Side-chain replacements in a minibinder against Tsi6

The target is the immune protein Tsi6 from Pseudomonas aeruginosa: MTPIEYIDRALALVVDRLARYPGYEVLLSAEKQLQYIRSVLLDRSLDRSALHRLTLGSIAVKEFDETDPELSRALKDAYYVGIRTGRGLKVDLP

The starting minibinder has this sequence: MSVEEKIDDLIDEIEEILFEKGEEYFKENPEERKKKFKKLMKLIKELNSHTYEEIKKEHPDMKLDDFKYLKKEAADTAYLLKYKLKNQ

Backbone model:
């Protein structure tokens, strides 16, 4: 999968879960972070400094590891995309 | 593979272990913890022997703040392996 495809998979899951739990602050935060990562992937001239403060990894572990493993994995993968992008290196996921 | 890419890969490997197996993995496996720490410190020393200008030649999209962040993250990960994930 490409970096954008990882982000779009996570977004699709977050949007699906928000349809069932509207206003859940954790999911709203994840959505905003995913949209930000996506915007940087499409335009590398944007300010990347907020990629250094992503919380998607901790959200995945603390909120979803037990209750929603599919969403948790997608958020972890998206987190890695964002963090590697924020280091100024080519994104390459295992 | 460049030193900065090796550091990036090693940090991600360590973080994935923490995500999937928890901090207890490194406390229960001190030889693996020490091996990763030694590998990371060798790479940090090599990275610190280069200037941002030298590294930027390999990575033209890298901003100075990105380079500083990579160095900080590497140092923080080394500190974590050395002191926080130790079985006490």
């Amino acid at each position: 999968m490409t970096p954008i495809e990882y982000i779009d998979r996570a977004l699709a899951l977050v949007v699906d879960r928000l349809a069932r739990y509207p206003g859940y602050e954790v999911l709203l935060s994840a959505e905003k972070q995913l949209q930000y990562i996506r915007s940087v992937l499409l335009d590398r001239s944007l300010d990347r400094s907020a990629l250094h403060r992503l919380t998607l990894g901790s959200i995945a572990v603390k909120e979803f590891d037990e209750t929603d493993p599919e969403l948790s994995r997608a958020l972890k993968d998206a987190y890695y995309v964002g963090i590697r992008t924020g280091r100024g290196l080519k994104v390459d996921l295992p | 593979m460049s030193v900065e890419e090796k550091i990036d890969d090693l940090i991600d490997e360590i973080e994935e272990i923490l995500f999937e197996k928890g901090e207890e993995y490194f406390k229960e496996n001190p030889e693996e913890r020490k091996k990763k720490f030694k590998k990371l410190m060798k790479l940090i020393k090599e990275l610190n022997s280069h200037t941002y200008e030298e590294i930027k030649k390999e990575h033209p999209d890298m901003k100075l703040d990105d380079f500083k962040y990579l160095k900080k993250e590497a140092a923080d990960t080394a500190y974590l392996l050395k002191y926080k994930l130790k079985n006490q």

All structures and changes in binding described here come from computation, not from experiment.

What happens when Asp8Phe puts an aromatic ring in place of an acid in the binder's first helix? The variant ranks just as poorly as the start, which remains the incumbent, the best design so far. Neither has a reliable placement on Tsi6, so there are no contacts to compare.

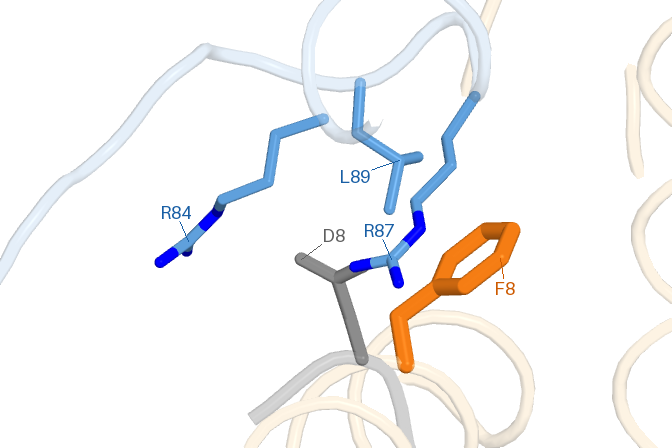
Asp8Phe is shown with target Arg84, Arg87 and Leu89, with the old side chain gray, the new one orange and target residues blue. Each close-up shows one of several predicted models, with close polar atoms joined by dashes; the discussion ignores those that don't recur across predictions.

Does Met62Gln, a polar replacement in a binder loop, make a difference? The ranking stays equally low, and the start is retained. With the binding arrangement still uncertain, this step says little about what position 62 needs.

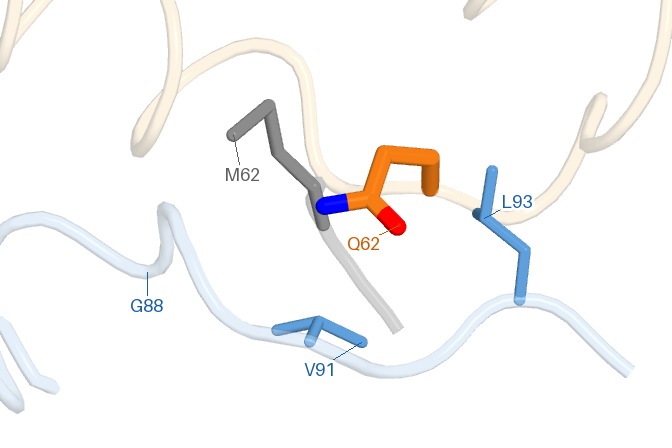
Met62Gln is shown with target Gly88, Val91 and Leu93.

How does Asp8Tyr fare in the first helix? It ranks far higher and becomes the incumbent. The binder now takes a credible pose, with Tyr8 lying against target Arg87 and Leu89. An aromatic ring can suit both arginine's flat charged group and leucine's hydrocarbon. Yet phenylalanine does not help here, which suggests that the hydroxyl matters too, although the contacts do not show how.

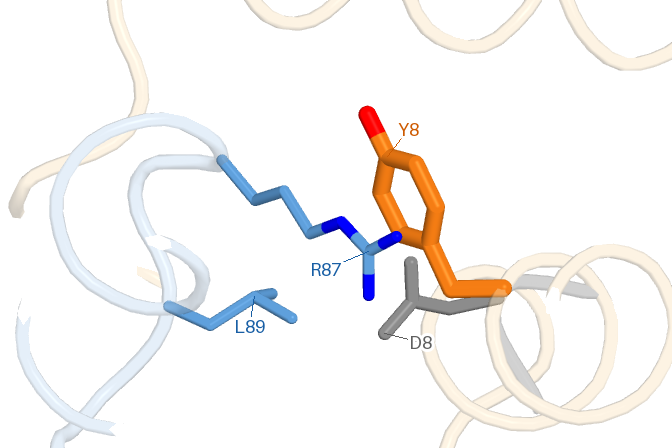
Asp8Tyr is shown with target Arg87 and Leu89.

What does reversing a charge with Asp65Lys do in the binder's fifth helix? The design ranks about the same, so Asp65 stays. The aspartate has no consistent partner on Tsi6, whereas the lysine forms a salt bridge with target Asp47. The new pair may gain little over leaving both charges in water.

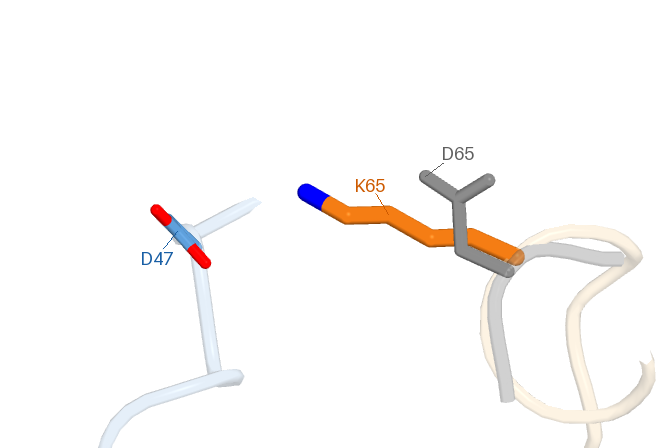
Asp65Lys is shown with target Asp47.

How does the binder's loop respond to Met62His? This variant ranks lower and is set aside. Met62 rests against target Gly88, but histidine finds no lasting contact, and the binder sits differently. A flexible, nonpolar chain plausibly fits against the glycine's backbone better than a stiffer, more polar ring.

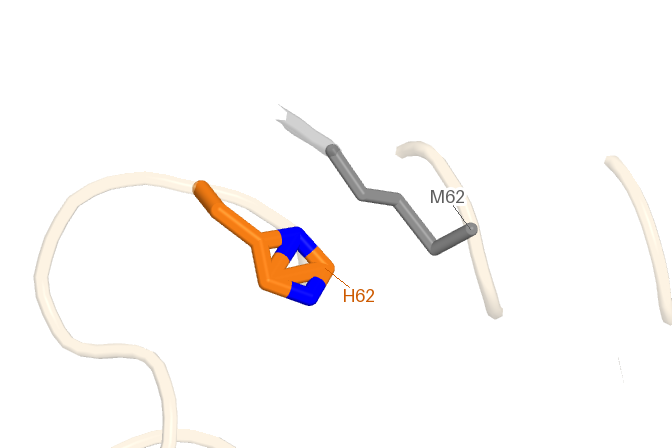
Met62His is shown with the old binder laid onto the new pose and no target residue near enough to draw.

What if Tyr69His puts a smaller ring in the fifth helix? The rank is essentially unchanged, and the incumbent keeps Tyr69. Either ring lies against target His52, but the pose shifts. Binder Asp12 takes over from Glu5 in pairing with target Arg84, and binder Glu4 takes over its contact with target Leu89. Binder Glu15 meets target Tyr80, while binder Phe19 leaves target Lys62. These gains and losses may roughly cancel.

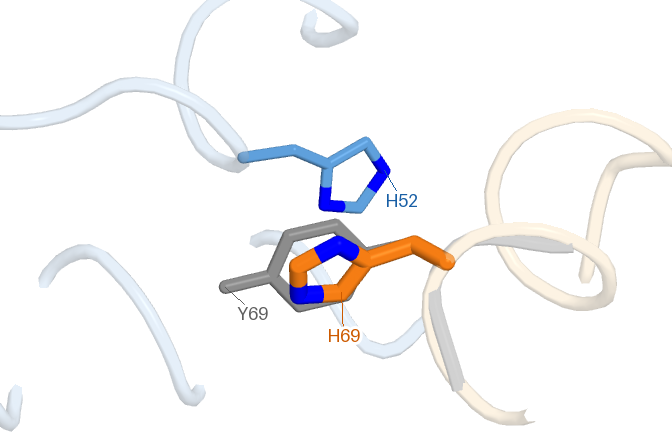
Tyr69His is shown with target His52.

What comes of Glu5Tyr, another exchange of acid for aromatic in the first helix? It ranks far lower, so Glu5 remains. The glutamate forms a salt bridge with target Arg84 and leans on target Leu89; with tyrosine, the binder cannot be placed dependably. Losing the charge pair is a likely cause, though the ring's bulk could also contribute.

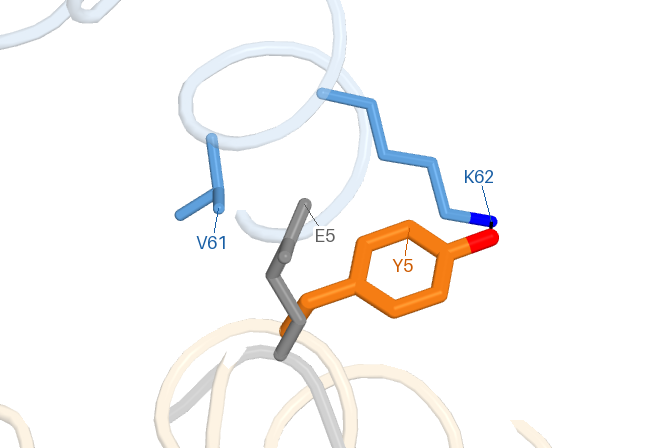
Glu5Tyr is shown with target Val61 and Lys62, the old binder laid onto the new pose.

Does Lys86Gln, in the loop at the binder's C-terminal end, matter? The design ranks about level and is not adopted. Neither side chain steadily engages Tsi6. Elsewhere, binder Phe19 gains contact with target Val61, and binder Glu5 comes near the like-charged target Asp92, with no evident net effect.

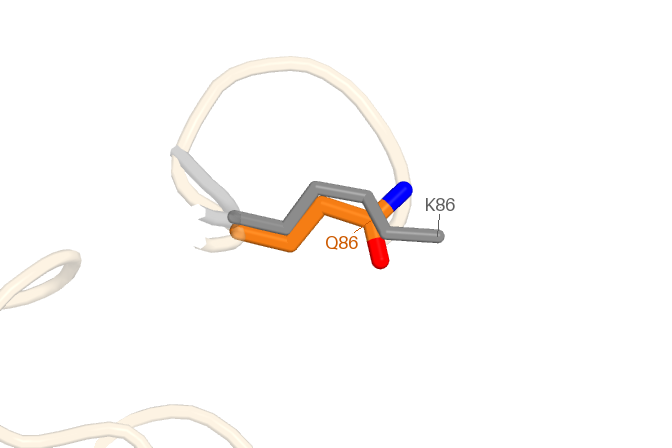
Lys86Gln is shown with no target residue close enough to draw.

Where does the loop replacement Asp61Tyr land? Slightly higher, making it the incumbent. Asp61 forms a salt bridge with target Arg44, while Tyr61 packs against that arginine, and a backbone hydrogen bond to target Arg48 persists. Binder His59 also gains a hydrogen bond to the backbone of target Lys90. The packing and added bond seem to repay the lost charge pair, with a little to spare.

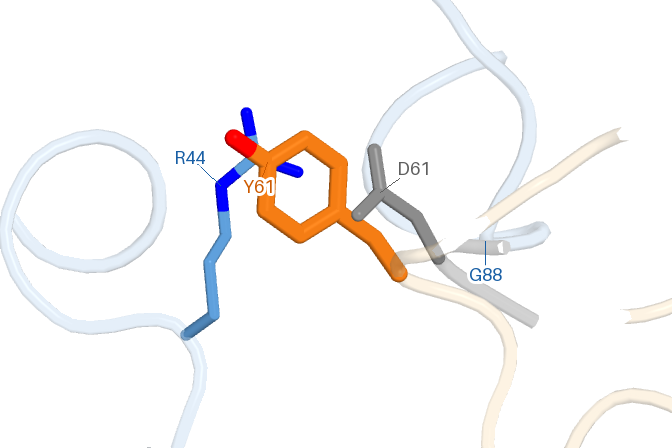
Asp61Tyr is shown with target Arg44 and Gly88.

With Tyr61 in place, what does Tyr69His do? This time it ranks lower, and tyrosine stays. Contact with target His52 survives, and target Arg84 again switches from binder Glu5 to Asp12. Binder Glu5 and Phe19 gain contacts with target Val91 and Val61, respectively. However, binder Met62 leaves target Gly88, and binder Lys63 loses its hydrogen bond to the backbone of target Arg44. These loop losses may explain why a replacement that is neutral in one background is costly in another.

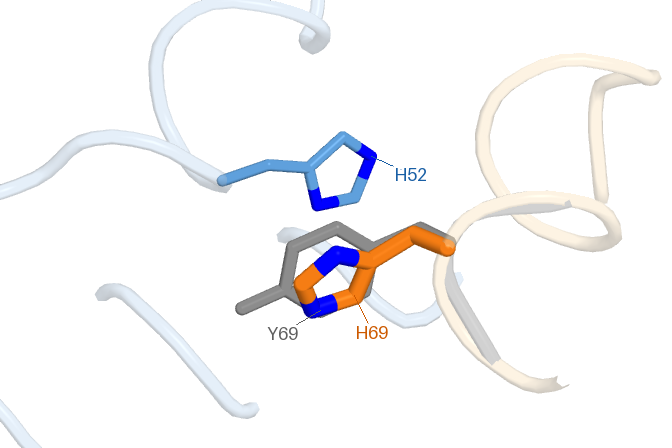
Tyr69His is shown with target His52, the old binder laid onto the new pose.

What is the effect of Asp66Ser in the fifth helix? The design ranks far lower and is dropped. Asp66 forms a salt bridge with target Arg48 and sits against target Arg87, whereas the serine variant has no trustworthy pose. An acid suits this positively charged neighborhood, and a small neutral side chain probably cannot engage it as well.

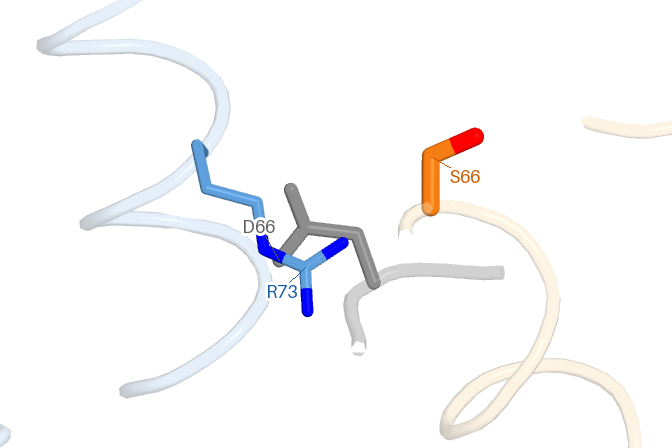
Asp66Ser is shown with target Arg73, the old binder laid onto the new pose.

And a larger side chain there, with Asp66His? It also ranks far lower, leaving Asp66 in place. The aspartate's contacts with target Arg48 and Arg87 again give way to an uncertain placement. Size alone appears insufficient, perhaps because the rigid, mostly neutral ring presents its polar atoms poorly.

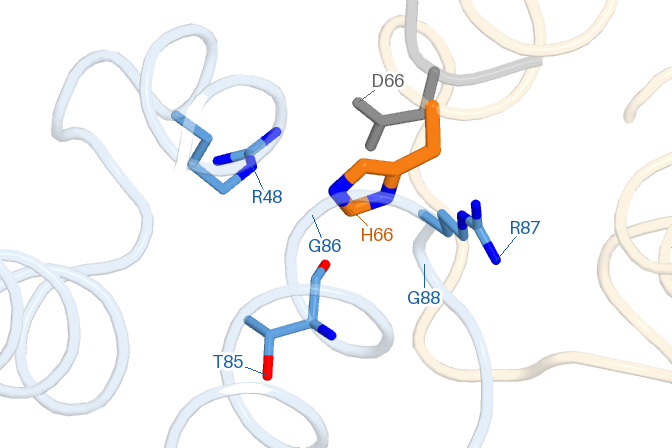
Asp66His is shown with target Arg48 and Thr85 through Gly88.

How does Glu4Val, near the beginning of the first helix, compare? It ranks slightly higher and is carried forward. Both side chains only graze target Leu89, so the local contact does not explain the gain. Farther away, binder Phe19 meets target Ser58, and binder Tyr61 moves its packing from target Arg44 to Lys90. Binder His59 loses its hydrogen bond to that lysine's backbone, and binder Met62 stops packing against target Gly88. The benefit may be indirect.

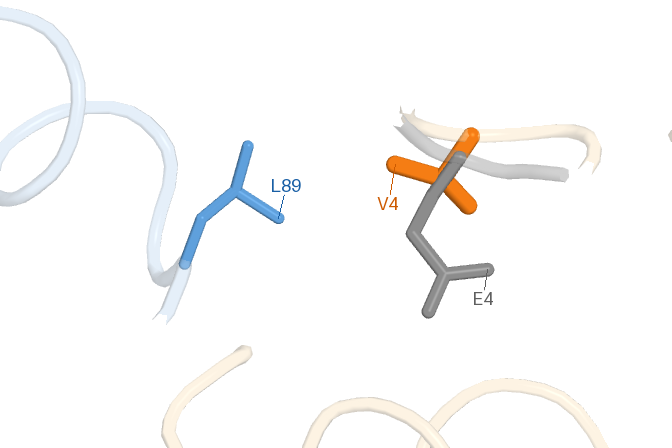
Glu4Val is shown with target Leu89.

What follows when Lys63Gly removes a side chain from the binder's loop? The rank hardly moves, and Lys63 is retained. The lysine hydrogen-bonds to the backbone of target Arg44 and lies along target Arg48, bringing like charges together. Glycine keeps no regular contact, so relief from repulsion may offset the lost interactions.

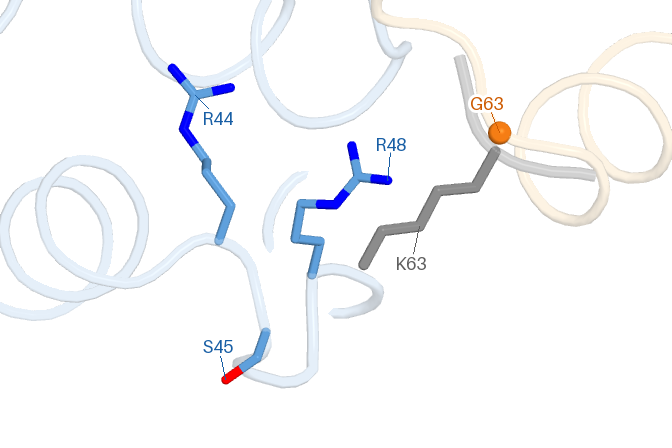
Lys63Gly is shown with target Arg44, Ser45 and Arg48.

What about enlarging a ring in that loop with His59Trp? The result ranks far lower, and the incumbent stands. His59 nestles against target Leu89, but with tryptophan no convincing pose emerges. The double ring may be too large for the space.

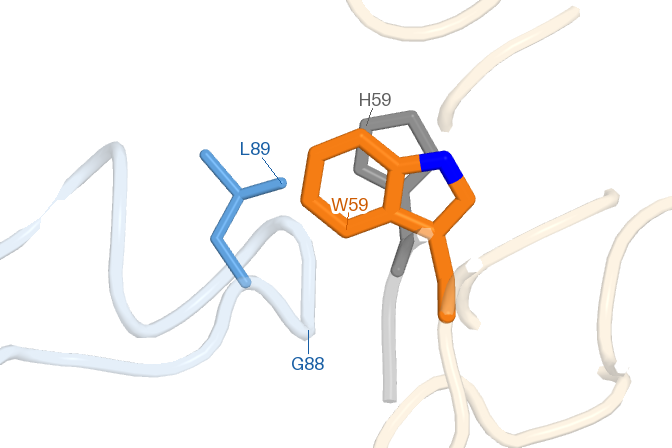
His59Trp is shown with target Gly88 and Leu89.

How does the fifth helix take a neutral amide, with Asp66Gln? It ranks about even with the incumbent, which keeps its aspartate. Glutamine gives up the salt bridge to target Arg48, but stays against target Arg87 and hydrogen-bonds to the backbone of target Thr85 and Gly86. Binder Asp65 now pairs with target Arg48, and binder Met62 again packs against target Gly88. A charge at position 66 thus seems dispensable when other contacts compensate, something neither serine nor histidine appears to achieve.

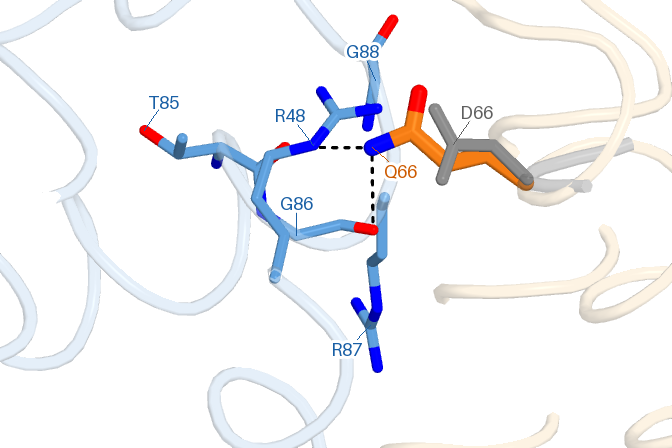
Asp66Gln is shown with target Arg48 and Thr85 through Gly88.

The best design overall combines Glu4Val, Asp8Tyr and Asp61Tyr. It ranks far higher than the start, and its interface is predicted with moderate confidence.

Its sequence is: MSVVEKIYDLIDEIEEILFEKGEEYFKENPEERKKKFKKLMKLIKELNSHTYEEIKKEHPYMKLDDFKYLKKEAADTAYLLKYKLKNQ

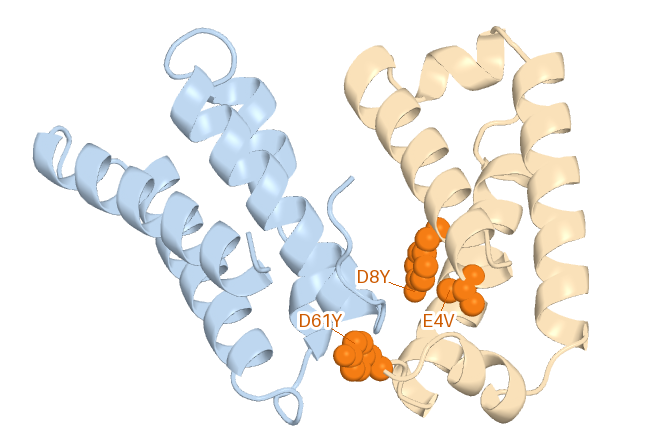
The final complex is shown with the target pale blue, the binder pale orange and the side chains that differ from the start as orange spheres.

The predictions favor a binder that meets this arginine-rich face of Tsi6 with acids and well-placed aromatic rings. In the binder's first helix, that means tyrosine at position 8 against target Arg87 and glutamate at position 5 paired with target Arg84. Binder Asp12 pairs with target Arg87, and binder Phe19 lies against target Ser58 and Lys62, though neither position is varied. In the fifth helix, position 66 favors aspartate beside target Arg48 and Arg87, or glutamine reaching the nearby backbone, and tyrosine is the safer choice at position 69 against target His52.

In the binder's loop, the predictions favor His59 against target Leu89, Met62 beside target Gly88 and, slightly, tyrosine at position 61. Valine has a small edge at binder position 4, while positions 63, 65 and 86 tolerate the replacements tried. For predicted binding, the choices to avoid are aspartate or phenylalanine at 8, tyrosine at 5, tryptophan at 59, histidine at 62, and serine or histidine at 66.